# Designing a minibinder for a tRNA methyltransferase

The target is tRNA (Mo5U34)-methyltransferase from Hyphomicrobiales.

Target sequence: MLRDIGGWIKKLAGSSEQPPSGTGAQFDEYVNSAPSNQNAIDCVPGWNHALPPQTGVTAGKAFLYNDPRIIWAIEQFGSIENCNILELGPLEASHTYLIDKHNPKNIDAVEANRLAYLRCLIAKEILELKHAKFYLGNFVPWLENSDRRYDFIFMSGVLYHMHDPVRSLELVASRTDAFYLWTHYFDEEALPLSDPRRKAFLENTRTQNYRGIEIHLHERSYHNAWKDKAFCGGIFDQHYWMEKAELLNLIEALGFDDIRIAHDDPQHQSGPSLSIFARRSGDKSEKNEERK

Starting binder sequence: MELSEDERKALDVVRLIKEEGSYSTLYDVAELAYEEGLTPSQARDGILKMVDIVINNDHPEVEEEIKELAKELKEKIESGELYFLNPLF

Modelled complex:
Amino acid sequence: MLRDIGGWIKKLAGSSEQPPSGTGAQFDEYVNSAPSNQNAIDCVPGWNHALPPQTGVTAGKAFLYNDPRIIWAIEQFGSIENCNILELGPLEASHTYLIDKHNPKNIDAVEANRLAYLRCLIAKEILELKHAKFYLGNFVPWLENSDRRYDFIFMSGVLYHMHDPVRSLELVASRTDAFYLWTHYFDEEALPLSDPRRKAFLENTRTQNYRGIEIHLHERSYHNAWKDKAFCGGIFDQHYWMEKAELLNLIEALGFDDIRIAHDDPQHQSGPSLSIFARRSGDKSEKNEERK
Amino acid sequence: MELSEDERKALDVVRLIKEEGSYSTLYDVAELAYEEGLTPSQARDGILKMVDIVINNDHPEVEEEIKELAKELKEKIESGELYFLNPLF
């Protein structure tokens, strides 16, 4: 029964032969309807996130514009008003919107995916973001070629996509005294070999020593997912998940002794995940929080 | 009037899911779509069209409980409950 099903599903997926009636335009590059925010959303395929309901647009399904993870992160730091912020991997600017509402001095938001970058610019226009500038490129060489420091770095949904997660954290640690991280982690008990989500993992666990800490890197592949217009992975197919305890040890070794954990969910739909807020002792963040 | 080949295939797949009482067949269909080179979104779209073939079929041969399962499958796929079809996080 299932022998030719893959080819049949491929046929069904490609079976839309009629253009939608009512496009109103003779030429593909033109829009013949009155201006609207929905016209802007429709310029770029593959939206993952919904925009706030008051915008009146339809985009993706995930509603992250009130994400409690980002609210928690800001609470741990204290006031980000007039702070220099770095956001890594904004994707579609849902978290950028939350950060922007706190009136930081600036948000440098670095995104490597071209479609996601365009979605960020469209979102910035629709949501009227006041403090964010979006940069298209790989944050690794960008940080390597600069000594700029930030008051707070957001690294949400980034680390588990990295080809070199240890180097990525090292760079972040060298540019700030406080950061927020949301990441998946590898946990054999939560992801036994029988779990369908293990199909993304290769049987190639690598070991790296960092300052005497042994770190296991669990290799993954995106397979065909990177071809998806909605793809939200990393630049390289070969990427690694770290183990929770070793990740925490690495953060401590990088000099962060104030480590706070939230949203630790070994049963997360997409794999075990947690939030980490990390800060160096003697950081002026506590003085800022007390001012409030 | 006879069911088309597409209609029979879609009905057979949903009947198998009903018979086995699990999502194992949907995982297998998704994996076979990936082997054909589809992205997760493309596989999801094809599977949703398969499910819609059953939902929208008024032929007397199509059992009501199979149409109800197809509607349930559609809801779970669209909500993201069946995660193998939506790798966005």

Every structure and outcome here is a computer prediction, not a laboratory measurement.

## Around the target's N-terminal helix

Q: True or false: the binder mutation K9A is predicted to outperform the starting design, which serves as the reference.

A: False; the two tie, and the reference stays. In the binder's first helix, K9 packs against target W8, and alanine keeps that contact. Lysine's length and charge therefore seem dispensable.

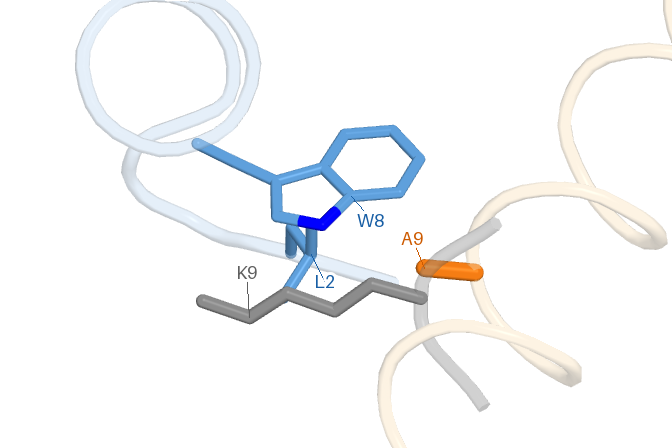
K9A near target L2 and W8, with the old side chain gray, the new one orange and target residues blue. Dashes in these pictures mark polar contacts in a single prediction; the text counts only contacts that most of the models share.

Q: In the model, does A10L/L38M tighten or loosen the complex?

A: It loosens the modelled complex and is dropped. Binder A10 rests against target W8, while loop residue L38 covers target I9 and K10. The variant cannot be placed reliably. Leucine may crowd the tryptophan, or flexible methionine may fit less well.

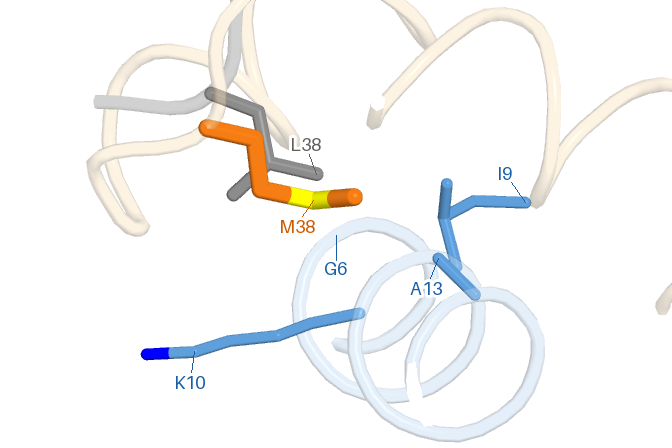
L38M beside target G6, I9, K10 and A13.

Q: In which direction does T25E shift predicted affinity?

A: Neither; affinity is likely unchanged, so the reference stays. Threonine and glutamate at this second-helix position both only graze target L2, suggesting a peripheral site that tolerates charge.

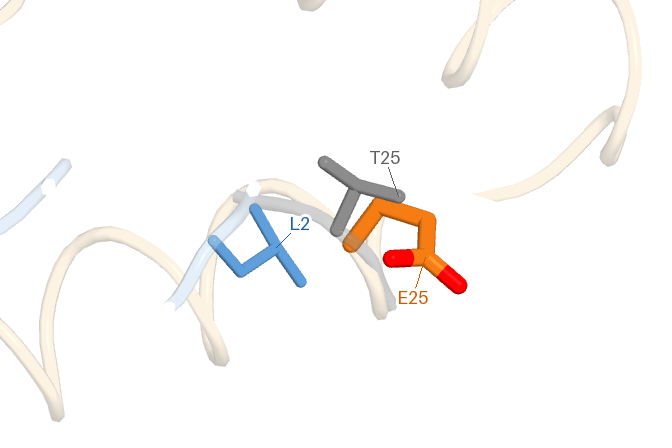
T25E near target L2, with the old binder superimposed on the new pose.

Q: Should A10H/G37S go into an affinity-maturation round?

A: No; it is predicted to undermine binding, and no dependable pose emerges. Binder G37, in a loop, has no consistent target contact, though glycine may help the chain turn. Both variants that enlarge A10 fare worse, hinting at limited room beside target W8, but each carries a second mutation.

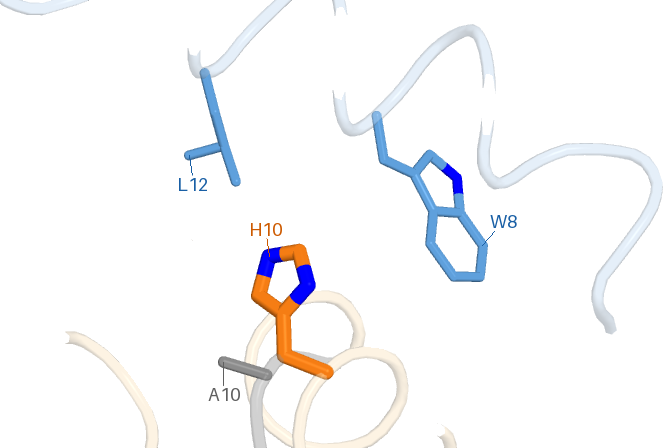
A10H beside target W8 and L12.

Q: True or false: I47L is predicted to bind better than the reference.

A: True, and it becomes the new reference. In the binder's third helix, I47 packs against target I9, whereas leucine only brushes it, so local contacts do not explain the gain. Elsewhere, binder F84 gains packing on target R197 and a backbone hydrogen bond to R220, and binder L85 reaches target A200, although some other contacts disappear.

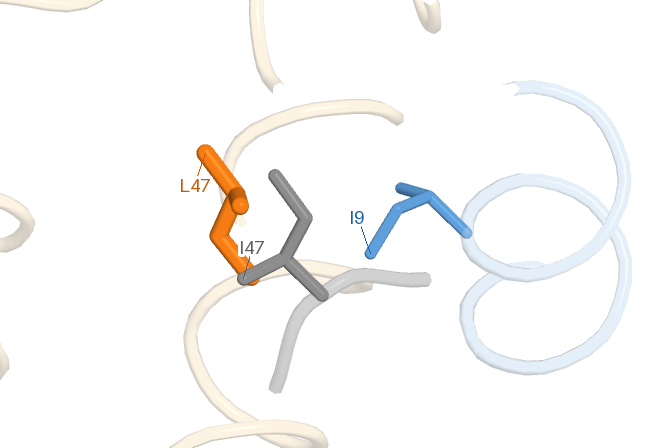
I47L next to target I9.

## The binder's helices and C-terminal tail

Q: Does E19I/L32A tighten or loosen the modelled complex?

A: It loosens it in the model and is set aside. Binder position 19, in the first helix, has no lasting target contact either way. In the second helix, L32 skims target L2 and G6, while alanine skims I5 and G6. The pose shifts, with binder M50 losing target I9 and binder F84 losing target R197 and R220.

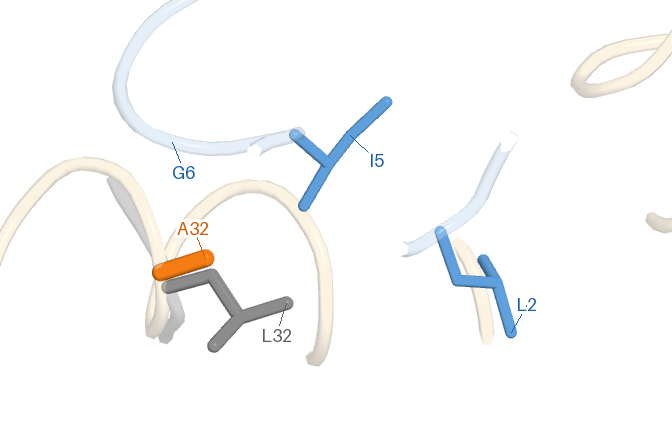
L32A near target L2, I5 and G6.

Q: Which way does V29I/F89Y move predicted affinity?

A: Downward; the reference stays. In the second helix, binder V29 packs on target I5 and I9. Terminal F89 lies against target A62 and L64, its backbone hydrogen-bonding to H268. The variant has no trustworthy pose. Isoleucine may overfill a snug hydrophobic site, but the two mutations cannot be separated here.

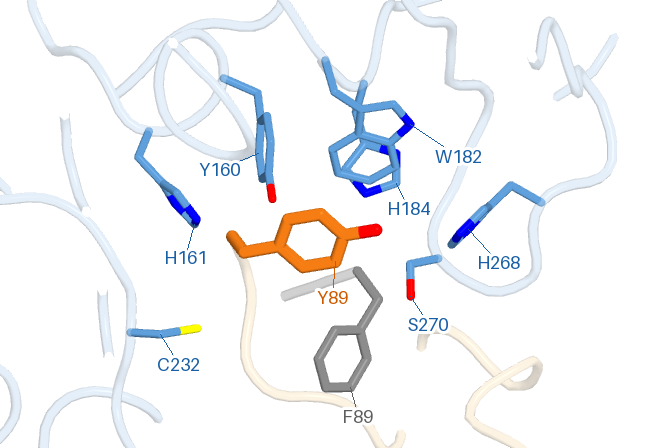
F89Y superimposed on the earlier design's pose, near target residues including H161, H184 and H268.

Q: Does S41N/L85S belong in an affinity-maturation round?

A: No; predicted binding suffers, and the model cannot settle on a placement. Binder S41, early in the third helix, hydrogen-bonds to target D228 through both side chain and backbone. Binder L85, in the fifth helix, packs on target A200 and H223, with a backbone bond to R220. Asparagine may disturb the first arrangement, and serine offers little hydrophobic surface for the second.

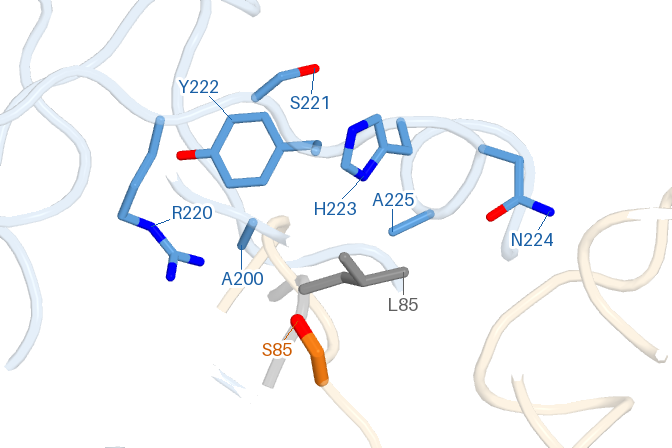
L85S superimposed on the earlier design's pose, near target A200, R220 and H223.

Q: True or false: V13I/L32A is expected to outperform the reference.

A: False; it is predicted to underperform and is dropped. In the first helix, binder V13 scarcely reaches target I5 and W8, while isoleucine packs on both. A32 again only skims the target, and binder M50 and F84 lose the same contacts as with E19I/L32A. This makes the shared L32A a suspect, although it is never tested alone.

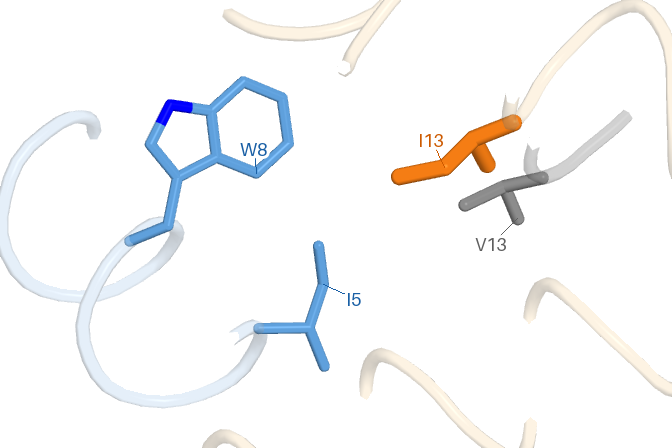
V13I beside target I5 and W8.

Q: In the model, does F84Y/N86F tighten or loosen the complex?

A: It tightens the modelled complex, and both mutations enter the reference. Binder Y84 keeps the packing on target R197 but lacks F84's backbone bond to R220. In the tail, N86 packs on target F231 and C232 and hydrogen-bonds to the G233 backbone, whereas F86 has no stable contact. Meanwhile, binder L88 gains target D228 and A230, and binder I53 regains target L12. The benefit may come from a rearranged tail, since neither mutated residue gains a contact.

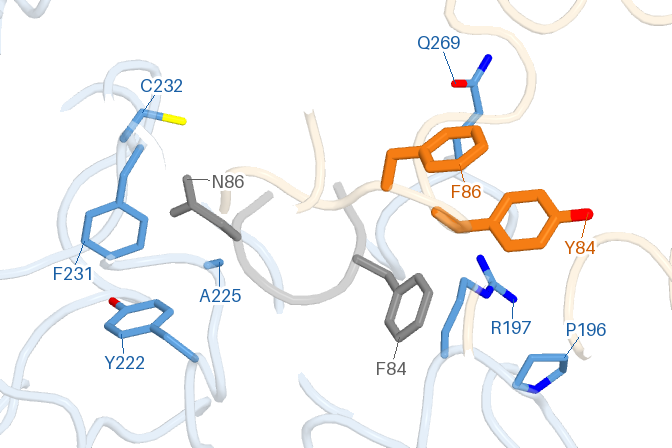
F84Y/N86F among target residues including P196, R197, F231 and C232.

Q: In which direction does D12Q/A33H shift predicted affinity?

A: Downward, so neither mutation is kept. Binder D12, in the first helix, lightly touches target M1, and glutamine loses that contact. In the second helix, A33 packs on target I9, while histidine instead makes a backbone hydrogen bond to target N224. A bulky, polar ring may suit the hydrophobic I9 surface poorly.

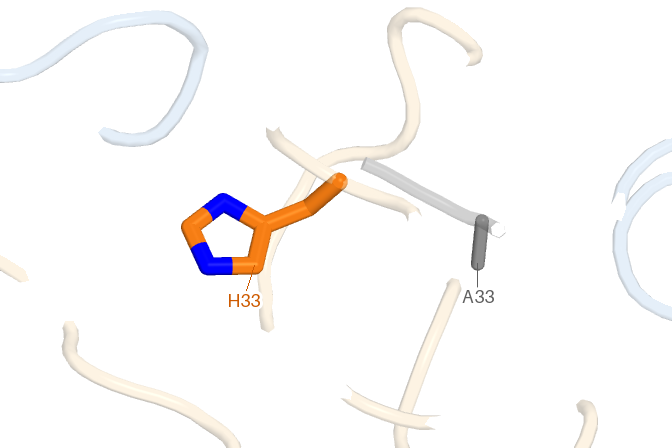
A33H with the old binder superimposed on the new pose and no target residue close enough to draw.

Q: Should Y27R/F89Y go into an affinity-maturation round?

A: Yes; it is predicted to boost binding and becomes the reference. At binder position 27, in the second helix, arginine packs on target P196 as tyrosine does. F89, which by now contacts target H161 and Y222, gives way to a tyrosine that also packs on Y160, H184, C232 and S270. It hydrogen-bonds to target H184 and, through its backbone, to R220.

An aromatic ring with a hydroxyl suits this partly polar pocket and plausibly explains the gain, though Y27R may contribute. The earlier loss with F89Y involved a different partner mutation and tail position.

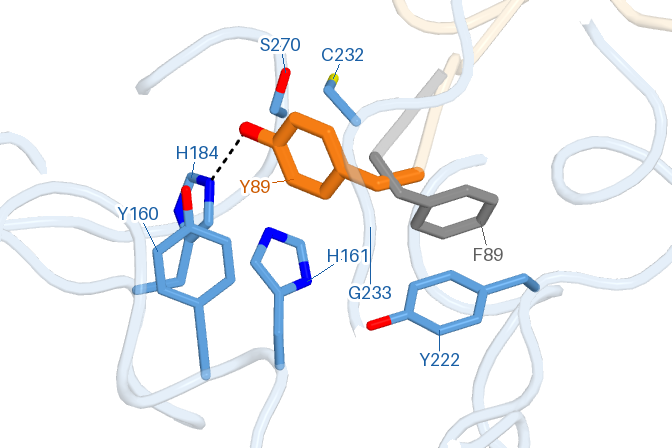
F89Y among target residues including Y160, H161, H184 and Y222.

## Along the binder's second helix and tail

Q: True or false: E31Q/Y89F is predicted to beat the reference.

A: False; predicted binding is far worse, and the reference stays. Binder E31 packs on target K199 and forms a salt bridge with it, while neutral glutamine loses the contact. F89 keeps the tyrosine's packing but neither hydrogen bond, to target H184 or R220. Packing alone seems insufficient, though the loss cannot be divided between the two sites.

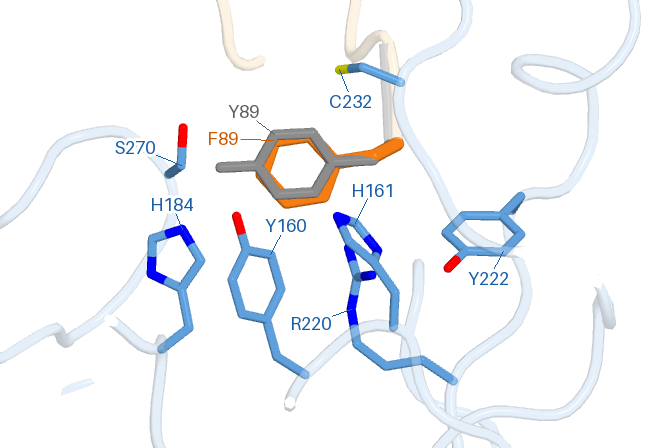
Y89F among target residues including H161, H184, R220 and Y222.

Q: Does A30S tighten or loosen the modelled complex?

A: It loosens it greatly in the model and is rejected. Binder A30 has no persistent target contact, yet the serine variant lacks a reliable pose. Contacts do not explain this. Serine, being more polar and less helix-favoring, may unsettle the second helix.

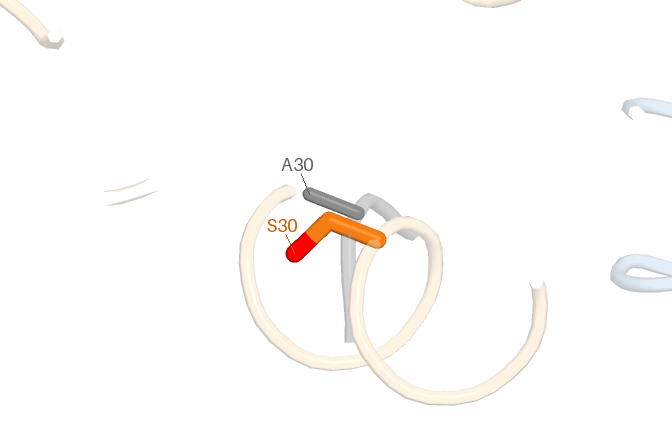
A30S, with no target residue near enough to draw.

Q: Which way does E31Q/Y34Q move predicted affinity?

A: Sharply downward; the reference stays. Binder Q31 packs on target K199 this time, but without the salt bridge. Binder Y34's backbone hydrogen bond to target N224 gives way to a faint touch, and binder Y84 loses target P196 and R197. Both E31Q variants fare far worse, which suggests the charge matters, although neither isolates it.

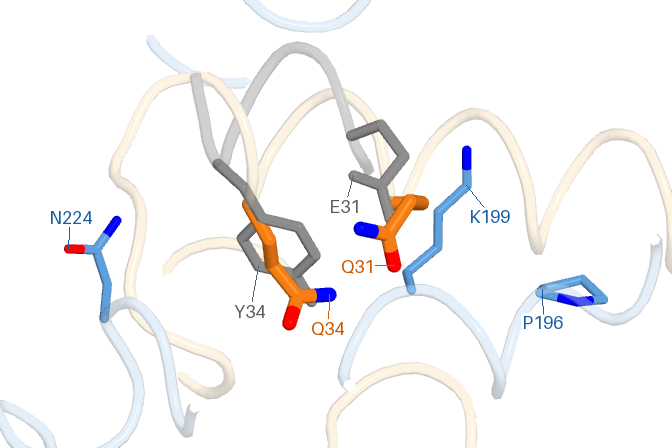
E31Q/Y34Q near target P196, K199 and N224.

Q: Does P87D belong in an affinity-maturation round?

A: No; it is predicted to undermine binding severely. Binder P87 only grazes target A225, but with aspartate the model finds no convincing pose. Proline's rigidity may position the tail, or a negative charge may be unwelcome in the region of target D228.

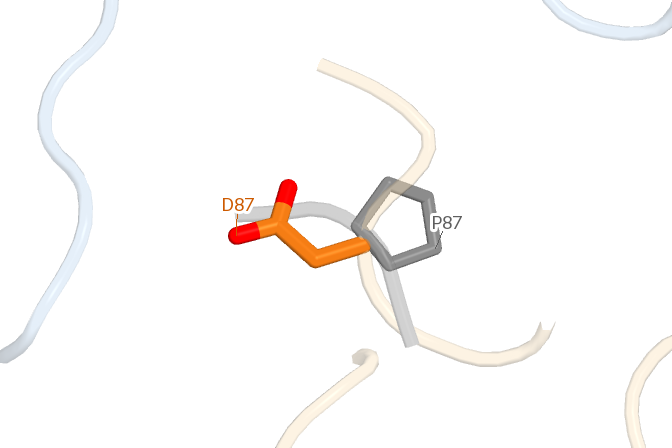
P87D, with no target residue within drawing range.

## The binder's third helix

Q: True or false: L47I is expected to outperform the reference.

A: False; they tie in the prediction, so leucine stays. Both residues only brush target I9, and binder Y84 loses target R197 without a clear cost. The earlier advantage of leucine thus appears to depend on the surrounding design.

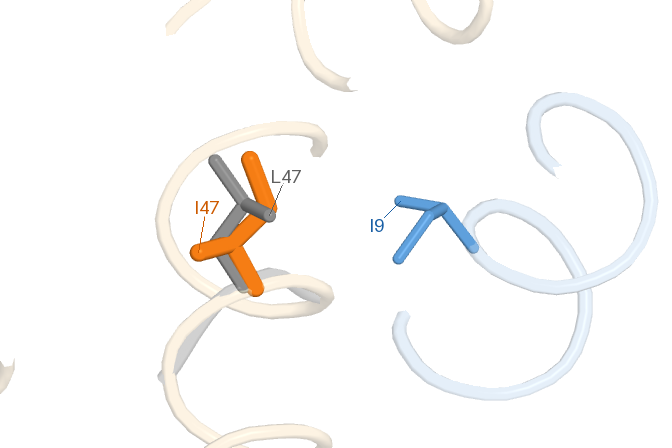
L47I next to target I9.

## What the target wants

The best design carries Y27R/I47L/F84Y/N86F/F89Y. It is predicted to bind far better than the starting design, with a confidently modelled interface.

Final binder sequence: MELSEDERKALDVVRLIKEEGSYSTLRDVAELAYEEGLTPSQARDGLLKMVDIVINNDHPEVEEEIKELAKELKEKIESGELYYLFPLY

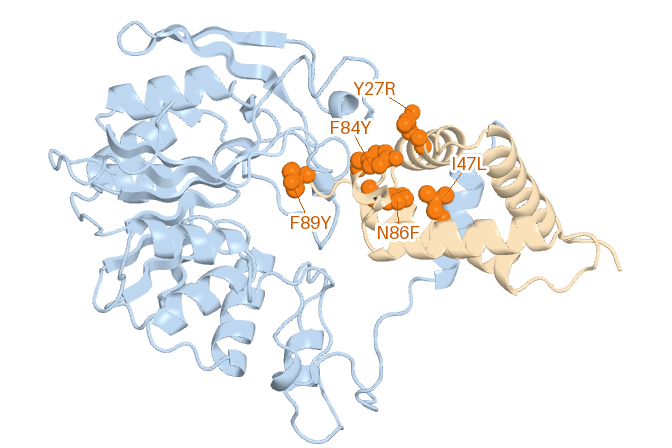
The whole final complex, with the target pale blue, the binder pale orange and side chains that differ from the start as orange spheres.

The predictions favor a close hydrophobic fit around target I5, W8, I9 and L12, supplied by binder A10, V29, A33, L38, M50 and I53. Variants with larger residues at 10, 29 or 33, or alanine at 32, fare worse, though always alongside another mutation.

They also favor retaining polar anchors: binder E31 opposite target K199, the small hydroxyl-bearing T39 and S41 at target D228, and binder Y34's backbone at target N224. Binder R27 and Y84 cover target P196, with Y84 also reaching R197. At binder position 89, the favored residue is tyrosine, packing among target Y160, H161 and Y222 while hydrogen-bonding to H184.

Binder positions 9, 25 and 47 show some latitude. The clearest single mutations to avoid are A30S and P87D, both very costly in the model although the original residues make little or no target contact.